# Designing a minibinder for the ribonuclease P protein of Microcystis aeruginosa

The target is the protein component of ribonuclease P, the enzyme that trims the 5′ ends of precursor tRNAs, from Microcystis aeruginosa.

Target sequence: MGLPQIHRLKHRQDFQAVYGTGKRYHGSHLTLISLEDSCPDAPGPSRFGISISKKVSKKAVVRNRLKRQIRAVIRELLPEIAAGWRGIIIIRPGAIECNYEHFLRELKQLLVKANIIHGH

The binder is a helical miniprotein of 85 residues.

Starting binder sequence: QSFEELEKDLYEFLVDAFEIFENDPAGLFTVIYLRLKKIKDENGIEIVERLINSIIKSEKFKKLEEKYGSKPYIYLMIILKILKQ

Computed backbone of the complex, before any changes:
Amino acid sequence: MGLPQIHRLKHRQDFQAVYGTGKRYHGSHLTLISLEDSCPDAPGPSRFGISISKKVSKKAVVRNRLKRQIRAVIRELLPEIAAGWRGIIIIRPGAIECNYEHFLRELKQLLVKANIIHGH
Amino acid sequence: QSFEELEKDLYEFLVDAFEIFENDPAGLFTVIYLRLKKIKDENGIEIVERLINSIIKSEKFKKLEEKYGSKPYIYLMIILKILKQ
Repeated sequence: MGLPQIHRLKHRQDFQAVYGTGKRYHGSHLTLISLEDSCPDAPGPSRFGISISKKVSKKAVVRNRLKRQIRAVIRELLPEIAAGWRGIIIIRPGAIECNYEHFLRELKQLLVKANIIHGH
Repeated sequence: QSFEELEKDLYEFLVDAFEIFENDPAGLFTVIYLRLKKIKDENGIEIVERLINSIIKSEKFKKLEEKYGSKPYIYLMIILKILKQ
């Protein structure tokens, strides 16, 4: 159901580094911020965090549902995701209307733009 | 990156930072510092100063100030002063 622990962005310092210095890619309902890890010899698993403001919904149950959907999308894409990245997905207003397939398509497109997934 | 693209990216970053770090002022200061430091390292301090001056005069920034008061301006000015040292 959730994203495995090795693929979760856990530390406050990591969140701050990605937010502060990562490259930003904008979609209709998601923004990806990506930062490549600096360890080229043996890159670890890519790690992701999810951010959502109360502006998207004041109801915590709705925000948590959206986060779970995005985690499921990331989990489905993991076989295609390159190692050695840190990412944050920002869920935008209007995302409440999106279904799983929309999030899958949009997030994959953003990850391709960021070179985290190989494009064709 | 054109100046206009840098300015748009910085403004959008600021909007996100103030929303996401609303209850974490130390984190907010840190991520704004890191972003402006990155721009300084890549483009030079003169570009950072031009970006900040352009943003604080923009109509878009007035909307940010309506939500957050003087904090966006104060943080930008403090960090600019630090980066110019």

The site on the target spans helical residues, including R12, F15, Q16, Y19, G20, K54 and K55, strand residues such as R24, S51 and I90, and the loop residue S53. All structures and binding changes here are computational predictions, not measurements.

Every substitution is in the binder. Each mutant is built on and compared with the reference, the best design so far, which at first is the starting sequence.

## L34F

What does L34F, in helix 2, do to binding?

Result: It is predicted to impair binding greatly. L34 rests against target G20, and phenylalanine keeps that contact while also reaching target Q16. Glycine lets a neighbor approach the backbone closely, so the rigid ring may be too bulky here, although the contacts alone do not explain the loss.

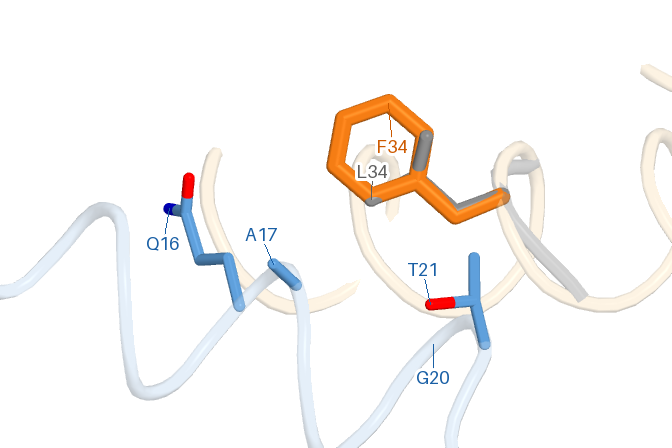
L34F near target Q16 and G20, with the old side chain gray, the new one orange and target residues blue. Here and below, any dashes link polar atoms that lie close in one sampled model; the text goes by what most predictions agree on, which may be fewer bonds.

## E12S, E19D and V31A

How does the binder fare with E12S and E19D in helix 1 and V31A in helix 2?

Result: Predicted binding is sharply reduced. In the reference, E12 hydrogen-bonds to target H26, E19 forms a salt bridge with target K55, and V31 lies against target Q16 and Y19. All three side chains get shorter, and the mutant cannot be placed reliably on the target.

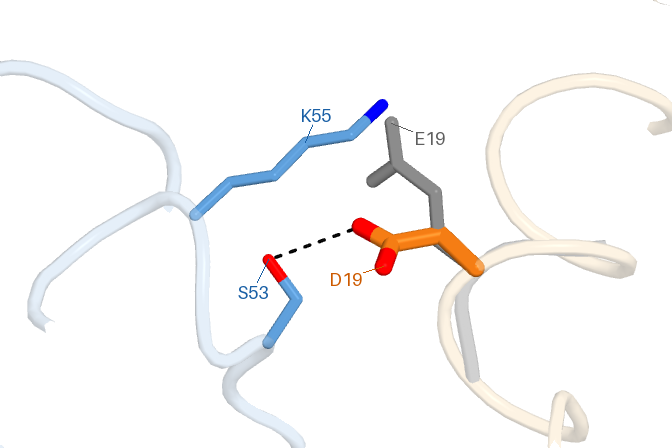
E19D beside target S53 and K55.

## E19P

What happens when E19P puts proline in helix 1?

Result: Predicted binding is essentially unchanged, and the reference stays. Proline gives up the salt bridge to target K55 but sits against target S53 and K55. This suggests that the charge pair is dispensable, or that the new packing makes up for it.

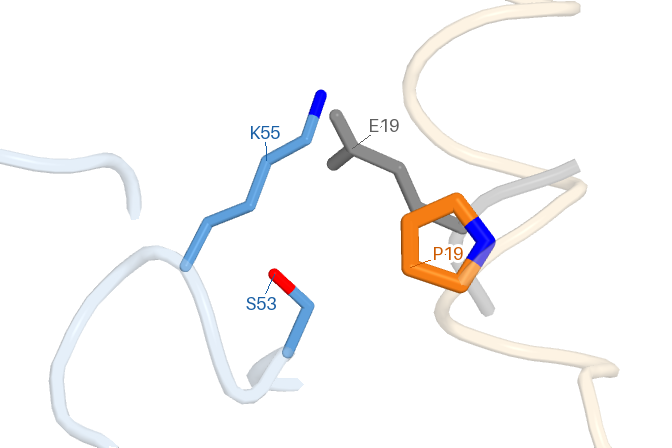
E19P with target S53 and K55.

## E12W, E19W and L34N

What follows from E12W and E19W in helix 1, with L34N in helix 2?

Result: The set is predicted to destabilize the complex severely, and no dependable binding arrangement emerges. Large rings replace the glutamates that meet target H26 and K55, and a polar amide replaces the leucine on target G20. Crowding and lost nonpolar contact are both plausible causes.

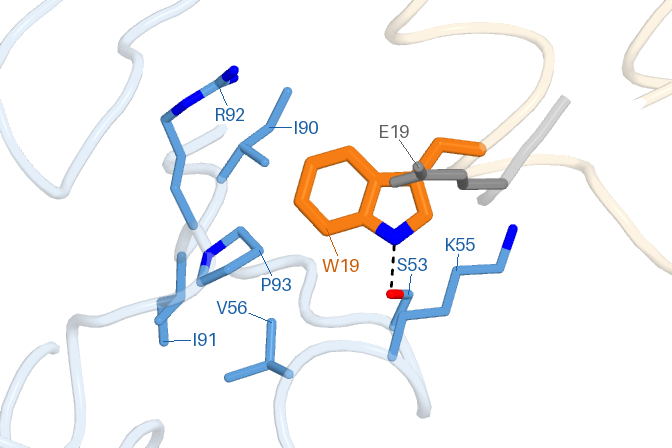
E19W near target S53, K55 and R92.

## E12Q, F13L, G27F and V31Q

How do E12Q and F13L in helix 1 combine with G27F and V31Q in helix 2?

Result: This mutant is expected to be a much weaker binder, and its position on the target is uncertain. In the reference, F13 lies on target Y19 and R24, while G27 only grazes target R12 and Q16. The mutant removes the ring at 13, adds one at 27, neutralizes E12 and makes position 31 polar, so no single cause stands out.

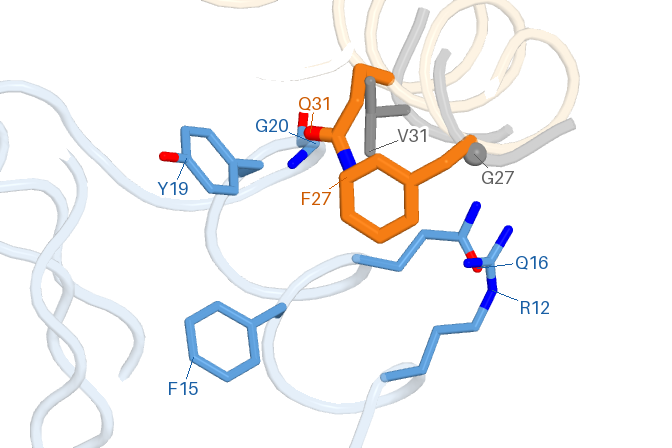
G27F and V31Q facing target R12, Q16 and Y19.

## E19K, I20V, L34P and K38D

What is the effect of E19K and I20V in helix 1, plus L34P and K38D in helix 2?

Result: They are predicted to impair binding heavily, leaving no trustworthy model of the complex. Lysine at 19 could repel target K55, and valine trims the isoleucine that fits against target Y19, S51 and S53. Proline may distort helix 2, where aspartate also replaces the lysine touching target T21.

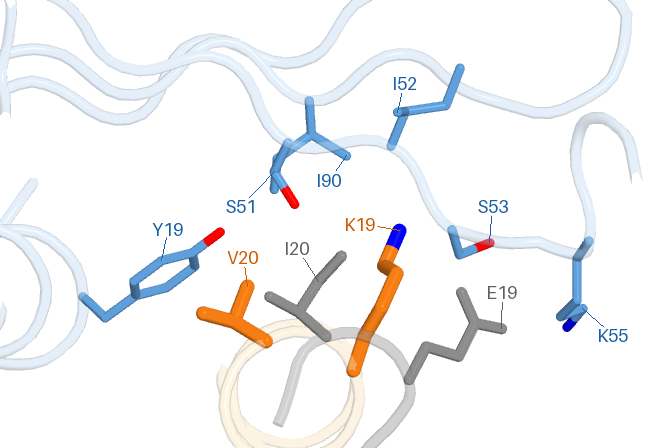
I20V and E19K near target Y19, S51, S53 and K55.

## T30G

How does binding respond to T30G in helix 2?

Result: Predicted binding is reduced. T30 leans on target Q16, whereas glycine keeps no lasting contact with the target. The lost packing probably matters, and glycine may also loosen the helix.

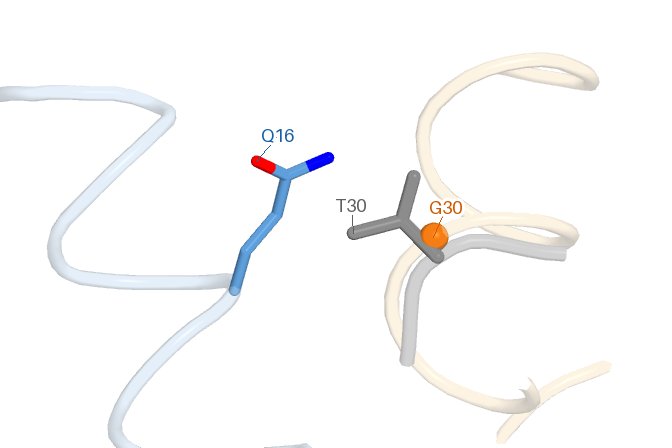
T30G opposite target Q16.

## E19D

What does E19D, in helix 1, do on its own?

Result: It is predicted to improve binding, and this mutant becomes the reference. Aspartate trades the salt bridge with target K55 for packing and a hydrogen bond to target S53. The shorter side chain appears to hold its carboxylate at a suitable distance from the serine. The earlier loss with E12S, E19D and V31A therefore cannot be blamed on E19D alone.

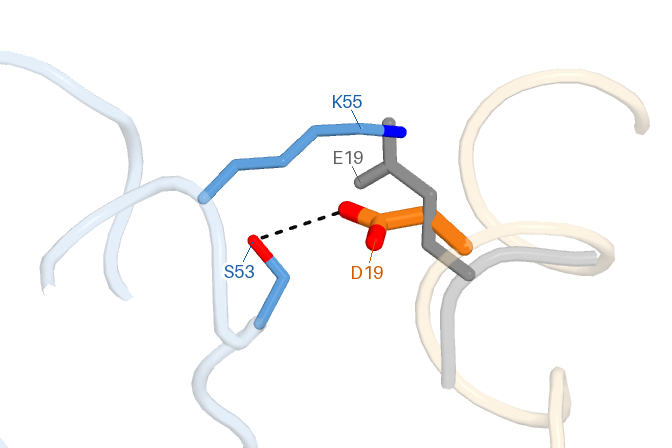
E19D alongside target S53 and K55.

## G27L, R35I and Y68Q

What comes of G27L and R35I in helix 2, with Y68Q in helix 4?

Result: Predicted binding is greatly reduced. Leucine at 27 presses on target R12 and Q16, and position 68 has no steady contact in either form. R35 hydrogen-bonds to the backbone of target Y19, G20 and G22, which an isoleucine side chain cannot do. Binder D16 also switches its salt bridge from target R24 to K55. Lost hydrogen bonds and crowding at 27 may both contribute.

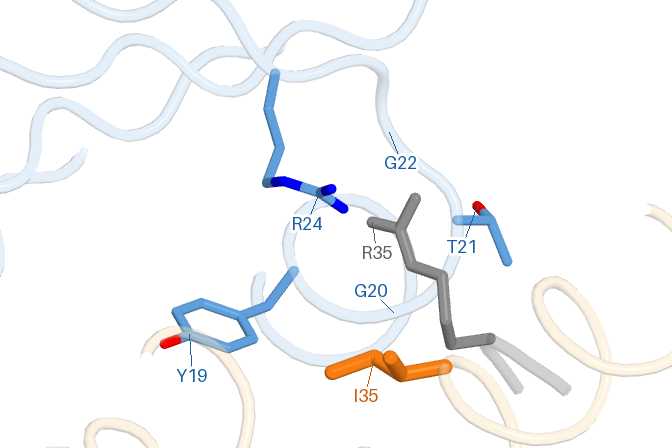
R35I near target Y19, G20 and G22.

## F13M, A17P, L34Y and R35L

How do F13M and A17P in helix 1 fare alongside L34Y and R35L in helix 2?

Result: Together they are predicted to destabilize the complex substantially. The binder shifts, and position 13 moves from target Y19 to R24. Proline at 17 touches target Y19 but loses alanine's backbone hydrogen bond to it. Y34 and L35 both meet target G20, without arginine's hydrogen bonds. Contacts from binder D16 to target R24, I20 to target S51 and T30 to target Q16 also disappear, suggesting a broadly disturbed fit.

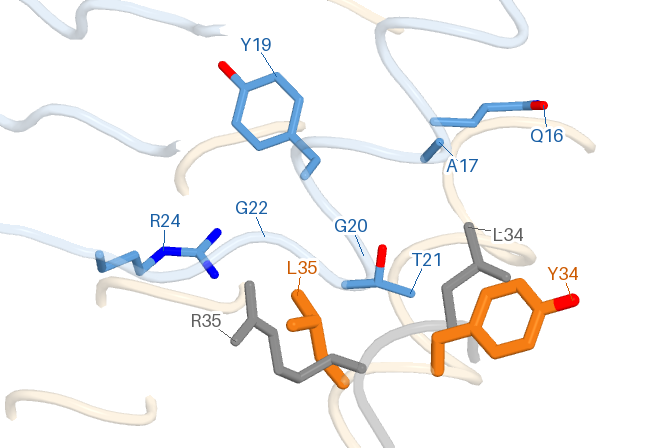
R35L and L34Y around target Y19, G20 and T21.

## V31M

What does V31M change in helix 2?

Result: The mutant is expected to be a far weaker binder. Valine nestles against target Q16 and Y19, but with methionine no reliable complex is found. Both are nonpolar, so the position seems to need valine's compact shape.

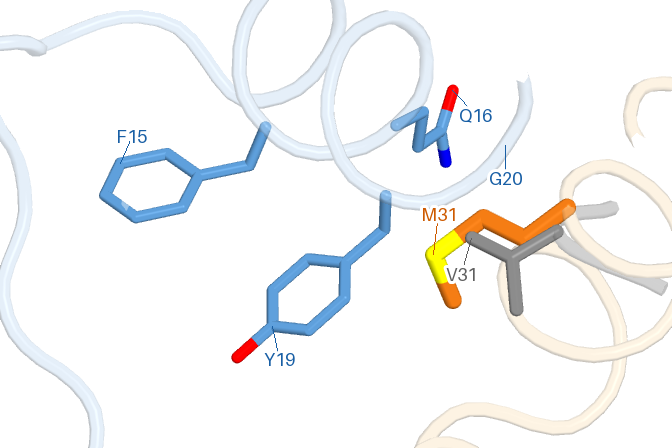
V31M facing target Q16 and Y19.

## G27R

What happens with G27R in helix 2?

Result: It is predicted to impair binding severely. Glycine just brushes target R12 and Q16, whereas arginine pushes against R12 and brings two positive charges together. Repulsion is a likely cause. Bulk may count too, since the mutants carrying phenylalanine or leucine here also fare poorly.

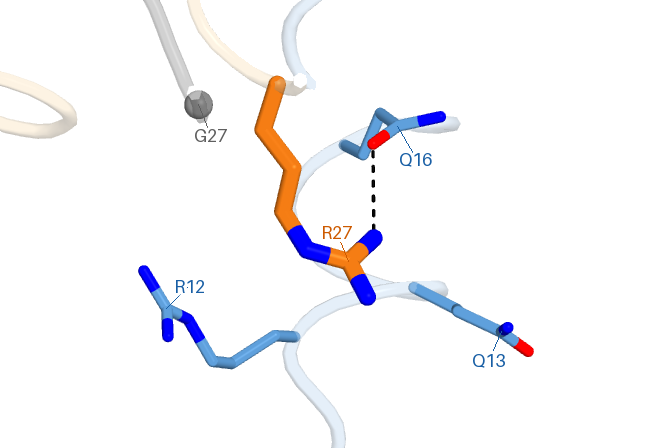
G27R next to target R12 and Q16.

## D16H, D19E, F21Y and V31Y

What is the outcome of D16H, D19E and F21Y in helix 1, with V31Y in helix 2?

Result: Predicted binding is drastically reduced, with no well-defined placement. Histidine removes the acid paired with target R24, and D19E reverses a favorable substitution. F21, which lies on target F15 and Y19, gains a hydroxyl, while position 31 gains a ring that may not fit. Their separate effects are unknown.

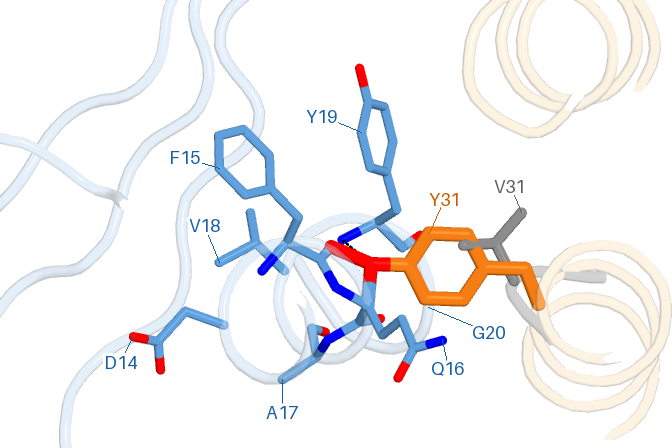
V31Y near target F15, Q16 and Y19.

## D19F, F21K, K38V and K67L

How does the binder respond to D19F and F21K in helix 1, K38V in helix 2 and K67L in helix 4?

Result: It is expected to be a much weaker binder, and no convincing complex emerges. Phenylalanine cannot replace the hydrogen bond to target S53, and lysine brings charge to the aromatic patch of target F15 and Y19. K38V shortens the side chain on target T21. K67L removes a like charge near target K55, but any benefit is hidden.

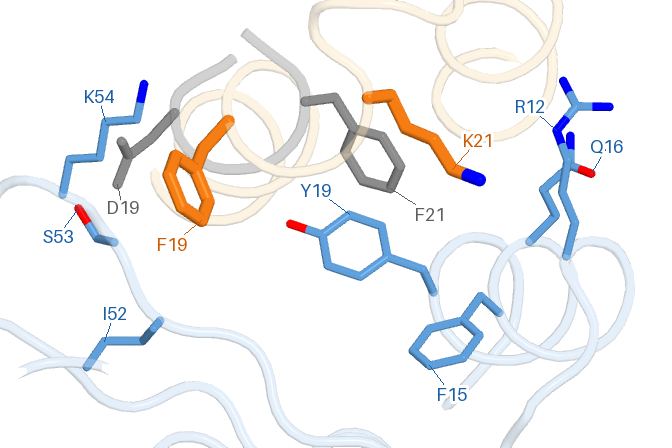
D19F and F21K near target F15, Y19 and S53.

## D16N, D24L and L34F

What do D16N in helix 1, D24L in the following loop and L34F in helix 2 do together?

Result: They are predicted to destabilize the complex greatly, and the binder's placement becomes uncertain. The acids that form salt bridges with target R24 and R12 are both neutralized. L34F is already unfavorable alone, so this mutant cannot show what those bridges are worth.

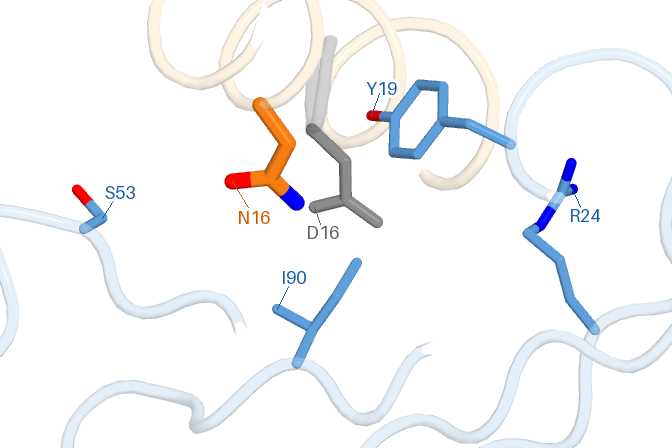
D16N beside target Y19, R24 and I90.

## E12S, E22S, K60S and I78T

What results from E12S in helix 1, E22S in the following loop, K60S in helix 4 and I78T in helix 5?

Result: Predicted binding is improved, and all four carry into the new reference. E12 now only skims target R24 and H26, whereas serine hydrogen-bonds to R24. The other three positions have no steady target contact before or after. The new bonding is a plausible explanation, but E12S is never tested alone.

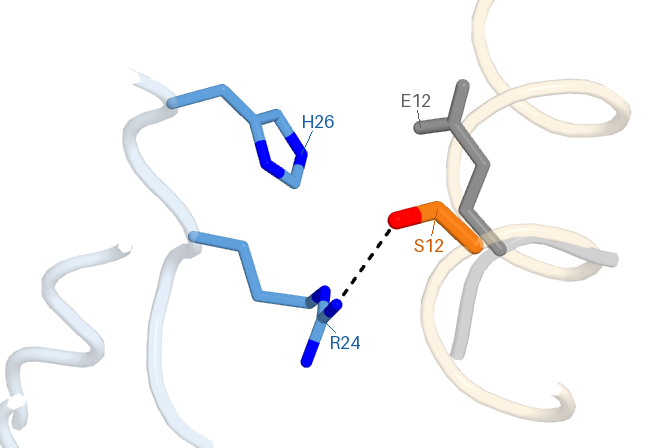
E12S near target R24 and H26.

## D16E, S58T and E66K

What is the effect of D16E in helix 1, S58T in a loop and E66K in helix 4?

Result: The trio is predicted to stabilize the complex, giving a new reference. E16 keeps aspartate's salt bridge to target R24 and its contact with target I90, and now packs against target Y19 while hydrogen-bonding to it. Positions 58 and 66 remain out of steady contact. Binder A17 gains packing on target Y19, though S12 loses a hydrogen bond to target R24 and R35 loses one to the Y19 backbone. Glutamate's reach may explain the gain, but it is not isolated.

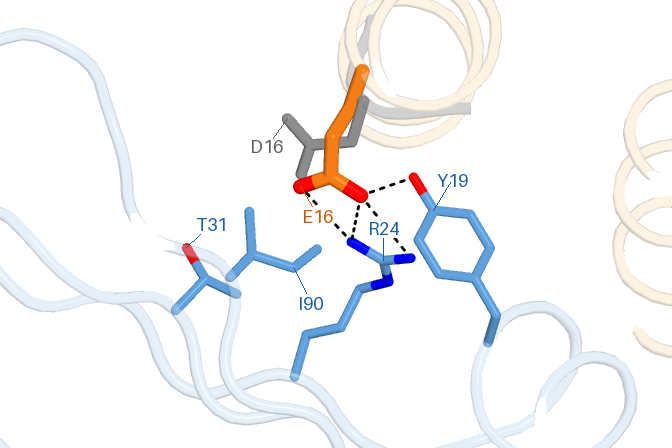
D16E among target Y19, R24 and I90.

## E16K, A26F and K67E

How do E16K in helix 1, A26F in helix 2 and K67E in helix 4 affect binding?

Result: They are predicted to impair binding strongly, and no reliable arrangement is found. Lysine puts positive charge where glutamate pairs with target R24, and phenylalanine adds bulk where alanine barely reaches target R12. Either could outweigh any attraction between E67 and target K55.

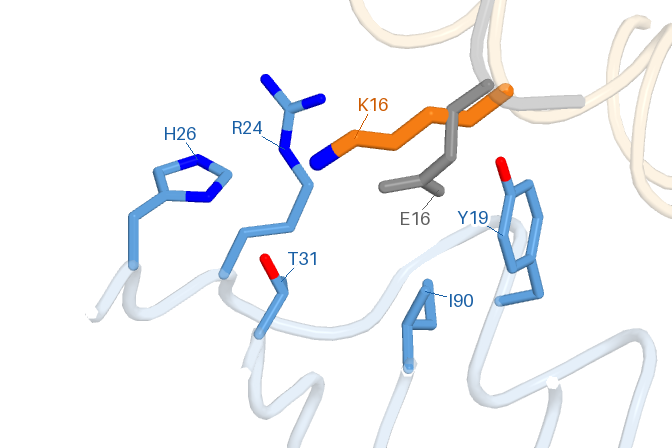
E16K near target Y19, R24 and I90.

## The final design

The best design carries E12S, D16E, E19D, E22S, S58T, K60S, E66K and I78T. It is expected to be a far stronger binder than the starting design, and its interface is modelled with confidence.

Final binder sequence: QSFEELEKDLYSFLVEAFDIFSNDPAGLFTVIYLRLKKIKDENGIEIVERLINSIIKTESFKKLEKKYGSKPYIYLMTILKILKQ

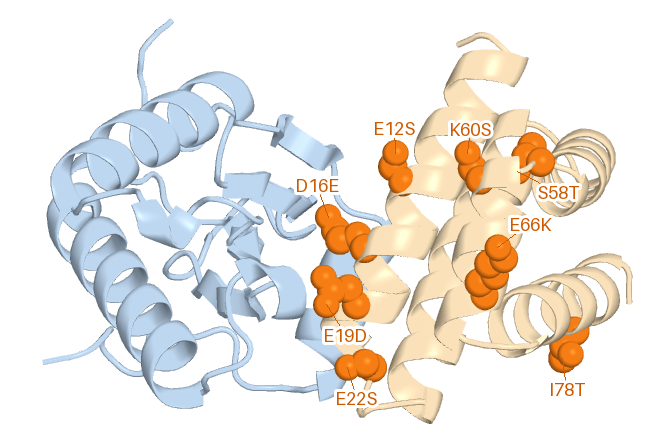
The whole final complex, with the target pale blue, the binder pale orange and side chains that differ from the start as orange spheres.

## What this target wants from a binder

The predictions favor a binder whose first two helices surround target Y19, using the rings of F13 and F21, the small A17 and the compact V31. Binder I20 covers target S51 and I52, while T30, V31 and L34 meet target Q16. Single substitutions support keeping threonine at 30, valine at 31 and leucine at 34.

Around this core, the predictions favor well-placed polar groups. Aspartate at 19, hydrogen-bonded to target S53, has the clearest support. In the final model, E16 reaches target Y19 and R24, D24 pairs with target R12, and S22 hydrogen-bonds to target K54, though none is tested alone. R35 ends up near the like charge of target R24, so its value remains unsettled.

The changes to avoid are extra bulk at 31 or 34, glycine at 30, and a large or positive side chain at 27. Combined mutants also hint that position 16 should stay acidic. On this basic surface, the predictions favor close fit and suitable side-chain length over simply adding contacts or salt bridges.